A methionine sits in a loop on the target, an Immunity protein 35 domain-containing protein from Mycolicibacterium, just past a short helical stretch rich in greasy side chains. A 71-residue minibinder is modelled against this site. Every structure here is computer-generated, and every effect on binding is predicted from those structures rather than measured.

The target: MEAAEAISLAAEYVRSRGLNYPTDGLEADRFEAGWSVFAPVEIDANDPLAFLDMPLGRAIFLVGDSGRIEESSSSVPPQQARDAFTARERLAGAGENGELQ

The starting binder: GPRVMRFIIRTLKDIIDNGAKGLEPDFAKRMLKKARRLLKRVQAAPYLSKEEERVILKGLKNLQEIIKAAN

Structure prediction before any mutation:
């Protein structure tokens, strides 16, 4: 799965669920099982108080190469969230391989 | 990490308690309102990401220079 596809799936997930979250300007970081998709934090450099309004704990969407999506947040350590998701993807893949048997 | 979070909390408390002196009244009012709100959110957060820490630390450093310059 390419980054652009993962971003598109996350944006659709946001829209279909009516989440208060941007669907434009999303970025994606690769990990073992897929992509970590998020909206970057933008702070107005011309207002010295703008950073005090920054969002904390914003959603981060884990998009598996399988197309499965889990909602996480910046309040969860990223390696912990990615490892748990990867383990769930591996179990799903192991079950599919067993079916082919 | 916990050390950075404790530093952020301490610095926000100091700004709230001592930082408004010498600032323009409207700016000080906005600063205090926003700083108190951020302090509550940081204290409630189980984790701050590396980017969240970086942004807050940069903003606090800049704000502290403004406060220093006003006094």
């Amino acid at each position: 799965m390419e980054a652009a596809e993962a971003i598109s799936l996350a944006a659709e997930y946001v829209r279909s669920r009516g989440l208060n979250y941007p669907t434009d300007g999303l970025e994606a970081d690769r990990f073992e099982a897929g992509w970590s998709v998020f909206a970057p934090v933008e702070i107005d450099a011309n207002d010295p108080l703008a950073f005090l309004d920054m969002p904390l704990g914003r959603a981060i969407f884990l998009v598996g190469d399988s197309g499965r999506i889990e909602e996480s947040s910046s309040s969860v350590p990223p390696q912990q969230a990615r490892d748990a998701f990867t383990a769930r993807e591996r179990l799903a893949g192991a079950g599919e391989n067993g079916e082919l048997q | 990490g916990p050390r950075v979070m404790r530093f952020i909390i301490r610095t926000l408390k100091d700004i709230i308690d001592n930082g408004a002196k010498g600032l323009e009244p409207d700016f000080a009012k906005r600063m205090l309102k926003k700083a108190r709100r951020l302090l509550k959110r940081v204290q409630a957060a189980p984790y701050l990401s590396k980017e969240e820490e970086r942004v807050i630390l940069k903003g606090l450093k800049n704000l502290q220079e403004i406060i220093k310059a006003a006094n």

The binder's second and third helices lie against the target from D47 to G57, including that methionine, M54. The loop between them reaches the target's S75 to P78. Each variant is built on the best design so far, the incumbent, and compared with it. Edits always name binder residues.

We begin with E52→F and G59→L, both in the third helix. E52 rests against the target's M54 and L56 and hydrogen-bonds to its S74 and the backbone of G57, while G59 grazes target F51. The predicted binding outlook is strongly negative. No reliable bound arrangement emerges. Phenylalanine cannot make glutamate's hydrogen bonds and leucine needs more room than glycine, so either could be responsible.

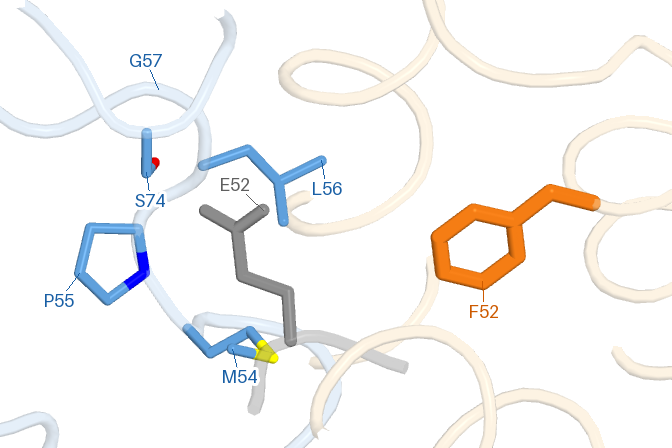
E52→F, laid onto the earlier design's pose, with the old side chain gray, the new one orange, and target residues M54, L56, G57 and S74 blue. Throughout, dashed lines are the polar contacts of just the one model drawn; only those that persist from model to model count as bonds in the text.

E52→K changes that same hydrogen-bonding glutamate alone. Compared with the incumbent, this variant shows a large loss of predicted affinity. Lysine still reaches the target's M54, L56 and S74, but bonds to the backbone of L56 instead of G57. It donates hydrogen bonds where glutamate accepts them, and brings positive charge near target R58, which probably makes it a poor match.

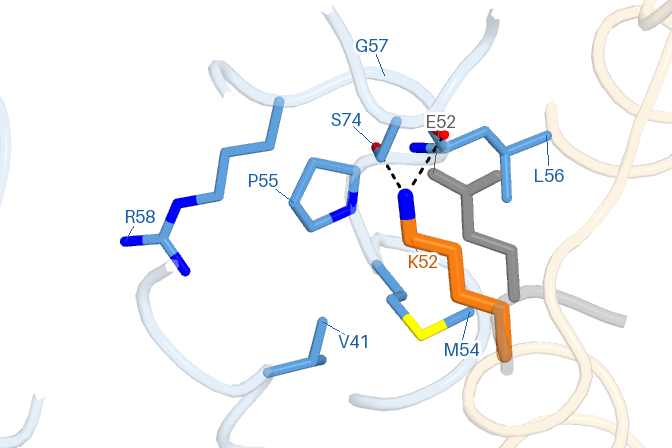
E52→K among target residues M54, L56, G57, R58 and S74.

K34→Y replaces a second-helix lysine that leans on the target's L52 and D53 and forms a salt bridge with the latter. This one is predicted to bind much like the incumbent. Tyrosine keeps both neighbors but gives up the bridge. The binder's R37 now pairs with D53, which may compensate, and its E51 bonds to the backbone of target V41.

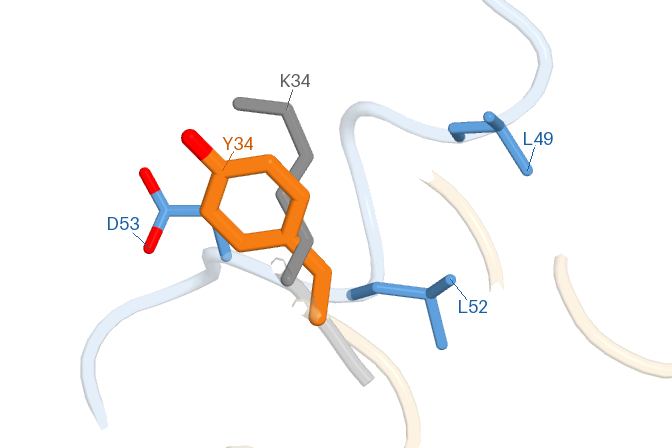
K34→Y beside target residues L49, L52 and D53.

L48→T alters a loop leucine that touches target L56. With this edit, the binder is expected to hold the target less avidly. Threonine still meets that leucine, and the binder's V42 joins in, but a smaller, more polar side chain probably covers it less well.

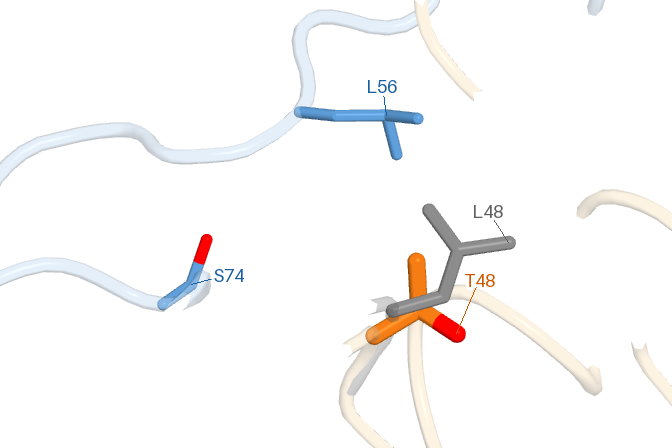
L48→T near target residues L56 and S74.

L12→Y and I56→K come together. L12, in the first helix, only brushes target L52, while I56, in the third, sits against target M54. Applied to the incumbent, the pair heavily disfavors predicted binding. The model cannot settle on a docked position. A charge against the methionine is a plausible cause, though tyrosine could also disturb the binder's own fold.

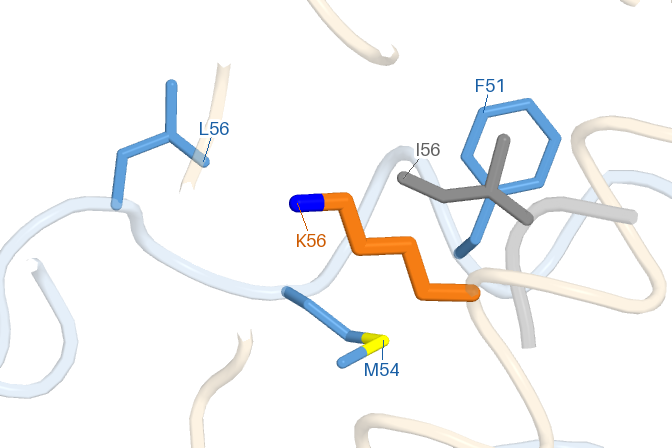
I56→K facing target residues F51, M54 and L56.

I56→L revisits the isoleucine on target M54. The computed outlook for binding is neutral. Leucine keeps that contact and also reaches target F51, suggesting that either shape of greasy side chain will serve. The incumbent stays.

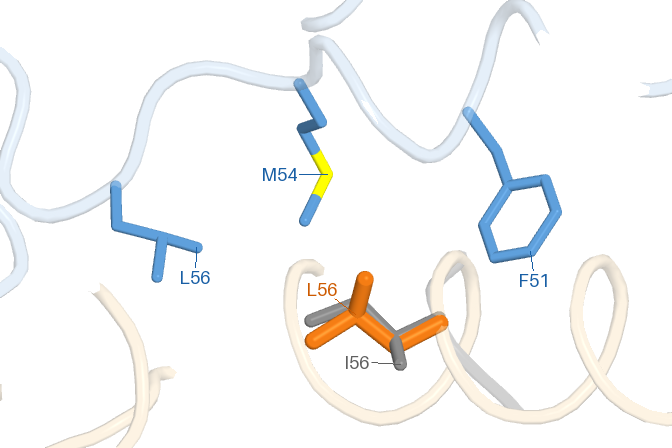
I56→L facing target residues F51, M54 and L56.

V42→L enlarges a second-helix valine that skims target L56. Relative to the incumbent, the variant loses predicted affinity. Leucine gets no better purchase on the target. The binder's R37 and E51 even pick up polar links to target D53 and V41, so the contacts leave this loss unexplained.

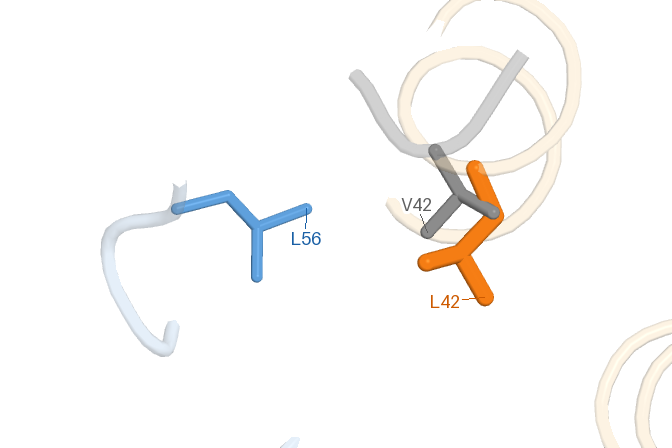
V42→L next to target residue L56.

E52→D shortens the glutamate bonded to the target's G57 and S74, and N62→L replaces an asparagine at the fringe of target P48. This pair is predicted to bind far more loosely. Aspartate keeps target M54 and finds a salt bridge with R58, but loses L56 and both hydrogen bonds. The new leucine settles against target P48, and the binder's S49 meets S74. Glutamate's reach may matter as well as its charge, though the second edit clouds that inference.

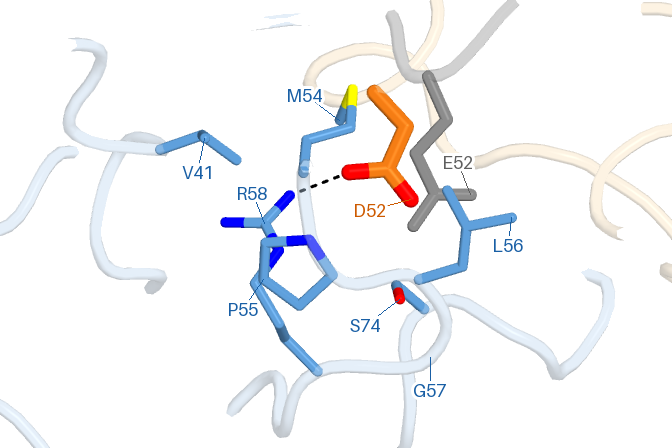
E52→D among target residues M54, L56, G57, R58 and S74.

K34→W puts a larger ring in place of the lysine spanning target L52 and D53. With tryptophan, the model suggests the binder may well hold on just as before. The ring touches both residues and adds target L49, without a salt bridge. As with tyrosine, a broad surface seems an even trade for the charge.

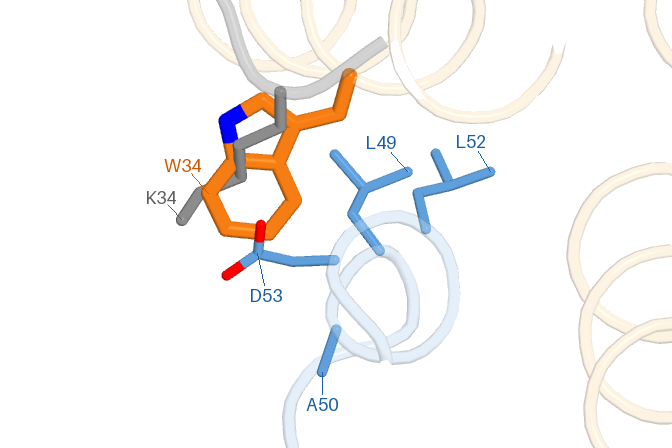
K34→W beside target residues L49, L52 and D53.

A45→Q lengthens a loop alanine that has no consistent contact with the target. Applied to the incumbent, the edit favors binding in the prediction. Glutamine reaches target L56, probably covering surface that alanine was too short to touch. This variant becomes the incumbent.

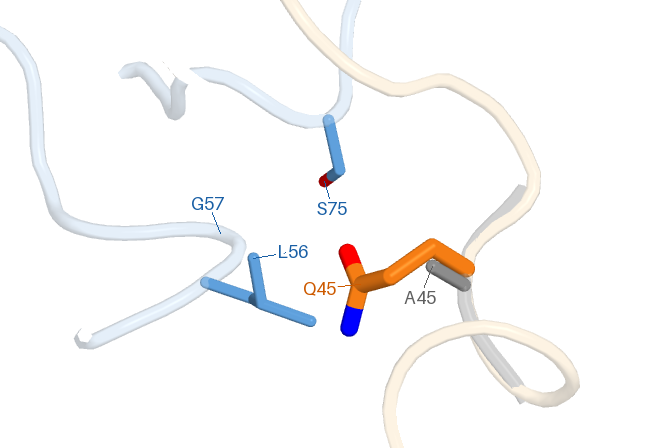
A45→Q near target residues L56, G57 and S75.

R30→Y and L63→R change both interface helices. R30 forms a salt bridge with target D47 and lies along L49, while L63 nestles against the target's L49 and F51. The predicted binding outlook is negative. Tyrosine keeps L49 but loses the bridge, and the new arginine finds no lasting partner. The binder's F27 also slips off target P48, and its V55 off V41. Both a charge pair and a greasy contact are gone, so the blame cannot be divided.

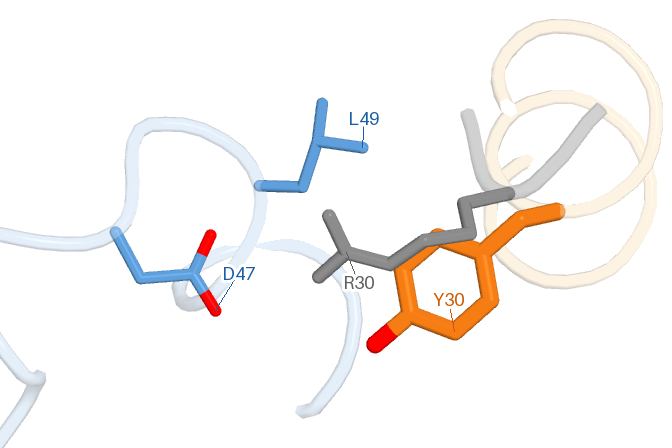
R30→Y beside target residues D47 and L49.

Y47→L swaps out the loop tyrosine that lies across the target's S75, V76, P77 and P78. Against the incumbent, computed affinity drops steeply. Leucine holds on to P77 alone. Flat aromatic rings stack well against prolines, and leucine probably lacks the breadth to cover this stretch.

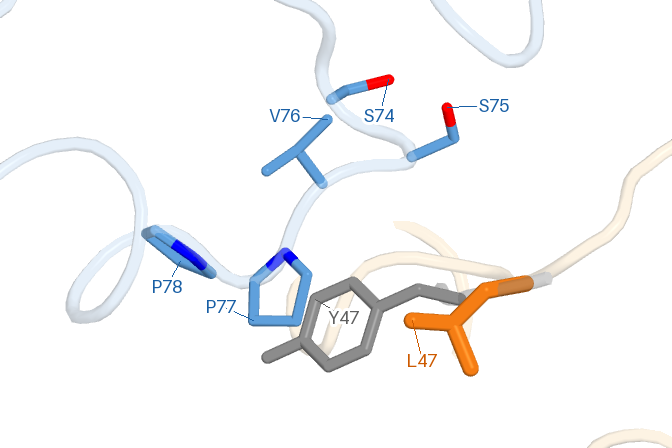
Y47→L against target residues S75, V76, P77 and P78.

L38→M and P46→M replace a second-helix leucine touching target L52 and a loop proline touching target S75. This variant is predicted to bind more loosely. M38 extends to target L56 and the binder's R37 pairs with D53, but M46 has no stable contact. Losing the proline's contact and stiffness may outweigh the gains, although neither edit is tested alone.

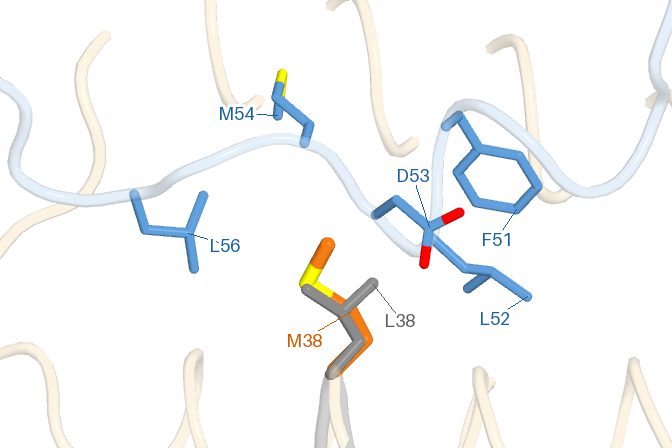
L38→M among target residues L52, M54 and L56.

R41→M and N62→K are next. R41 hydrogen-bonds to the target backbone at L52 and M54, and N62 lightly touches target P48. With both edits, the binder is expected to grip about as well as before. Methionine exchanges the hydrogen bonds for contact with target L56, while lysine engages nothing consistently. Greasy contact may be making up for the lost bonds.

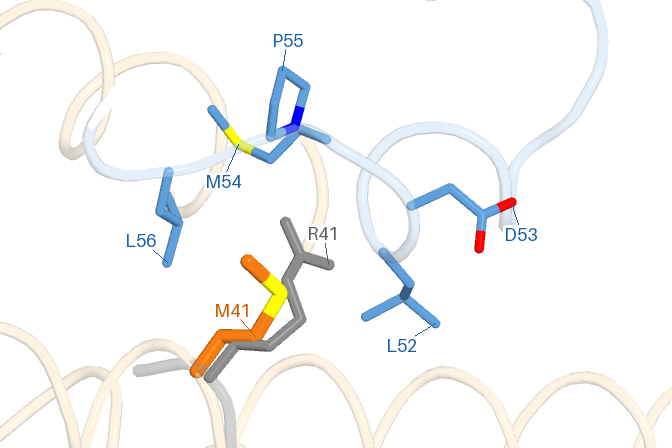
R41→M alongside target residues L52, M54 and L56.

L38→F and E51→N change the leucine on target L52 and a third-helix glutamate that just skirts target V41. Applied together, they favor predicted binding. Phenylalanine spreads over the target's L52, M54 and L56, and asparagine meets P40 and bonds to the backbone of V41. In exchange, the binder's R41 loses its bond to target L52, and its L48 leaves target L56. Fuller hydrophobic coverage and the new backbone bond are both plausible contributors. The pair carries forward into a new incumbent.

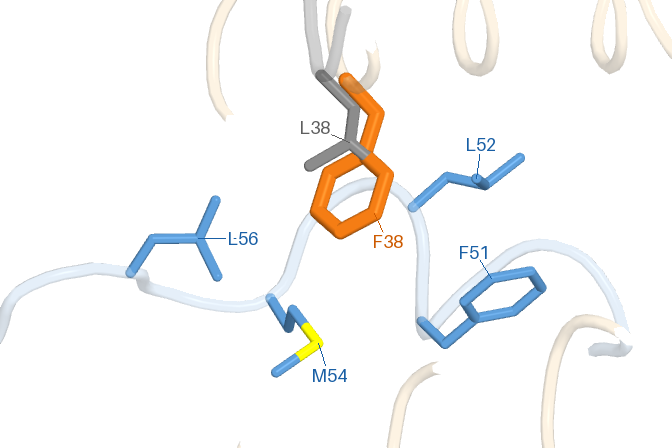
L38→F among target residues F51, L52, M54 and L56.

V55→I adds a carbon to the third-helix valine lying against the target's V41, I43 and M54. The modelled binding outlook is neutral. Isoleucine touches the same residues. The binder's R41 regains its bond to target L52 while its N51 lets go of P40 and V41, so the extra bulk appears to reshuffle contacts for no net benefit.

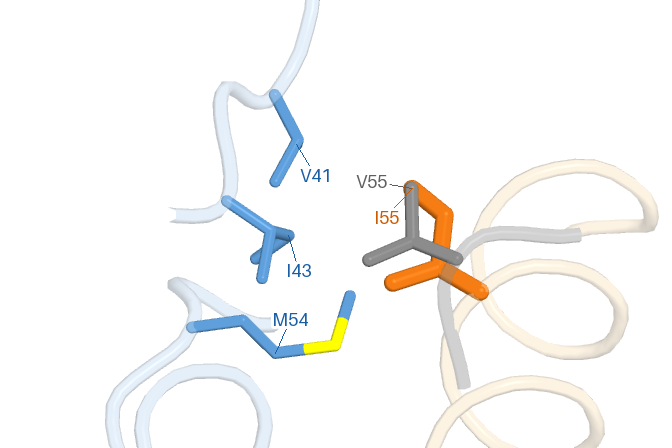
V55→I against target residues V41, I43 and M54.

F38→Y adds a hydroxyl to the ring covering the target's L52, M54 and L56, and N62→P replaces the asparagine near target P48. Compared with the incumbent, the variant shows a large predicted loss of affinity. No trustworthy complex forms in the model. Proline could break the third helix, or the hydroxyl could be stranded among greasy residues, and this pairing cannot tell us which.

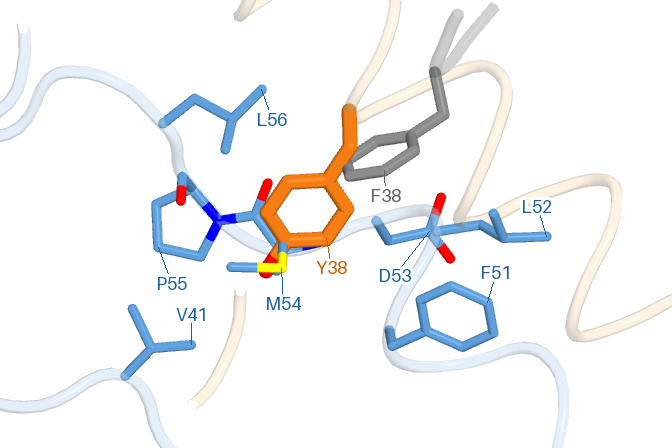
F38→Y, laid onto the earlier design's pose, among target residues L52, M54 and L56.

Q43→E puts a negative charge on a second-helix residue with no regular target contact. This variant is predicted to bind more tightly. Glutamate makes no regular contact either, so the interface offers no direct explanation, though an effect on the binder's own stability or overall charge is conceivable. It takes over as the incumbent.

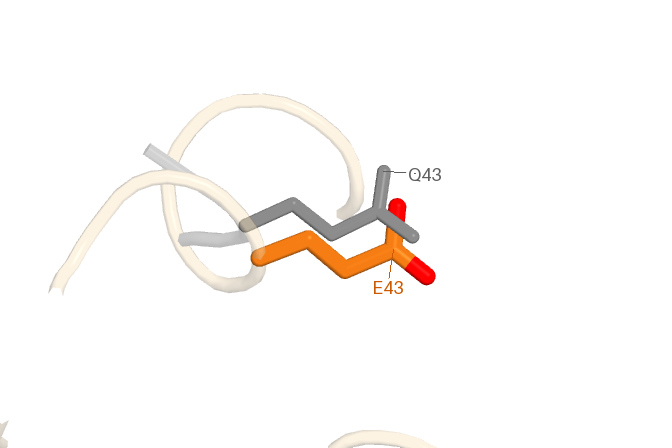
Q43→E, with no target residue close enough to be drawn.

L63→V trims the leucine resting on the target's L49 and F51. With valine, the binder is expected to hold the target much as before. It gives up L49 but keeps F51, which suggests that a modest greasy side chain is enough here. The edit is not kept.

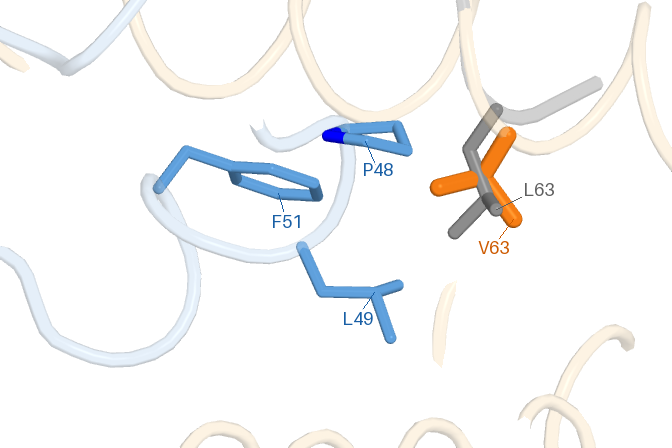
L63→V near target residues P48, L49 and F51.

The best design overall carries L38→F, Q43→E, A45→Q and E51→N. It is predicted to bind far better than the start, with a confidently modelled interface in which Q45 also hydrogen-bonds to target S75 and N51 also touches the target's own F38.

Its sequence: GPRVMRFIIRTLKDIIDNGAKGLEPDFAKRMLKKARRFLKRVEAQPYLSKNEERVILKGLKNLQEIIKAAN

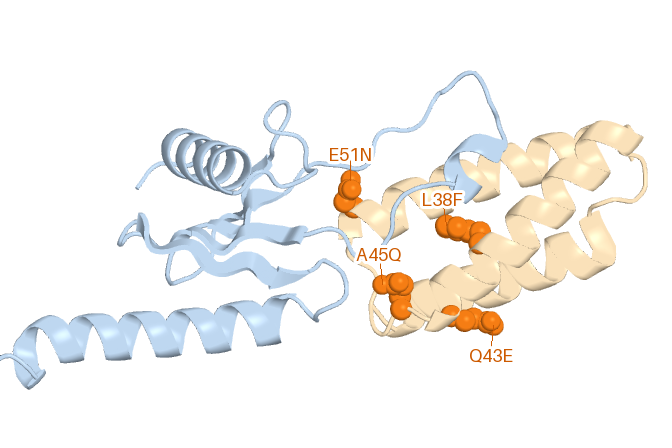
The whole final complex, with the target pale blue, the binder pale orange, and side chains that differ from the start as orange spheres.

What the predictions favor is broad hydrophobic cover over the target's L49, F51, L52, M54 and L56. The binder supplies it with phenylalanine at 38, valine or isoleucine at 55, isoleucine or leucine at 56, and leucine or valine at 63, supported by the unedited F27, M31, L60 and I66. Glutamine at 45 extends that cover to target L56.

The clearest specific preferences are glutamate at binder position 52, reaching the target's G57 backbone and S74, and tyrosine at 47, lying across its proline-rich stretch. Asparagine at 51 is favored alongside phenylalanine at 38, and glutamate at 43 helps for reasons the contacts do not reveal. Position 34 accepts lysine or a large aromatic ring.

The predictions argue against lysine at binder position 52, leucine at 47 or 42, and threonine at 48. Paired edits add more tentative warnings against charges at 56 or 63, proline in the third helix, and giving up R30 or P46. New salt bridges appear in several variants with weaker predicted binding, so an added contact deserves attention only alongside whatever it displaces.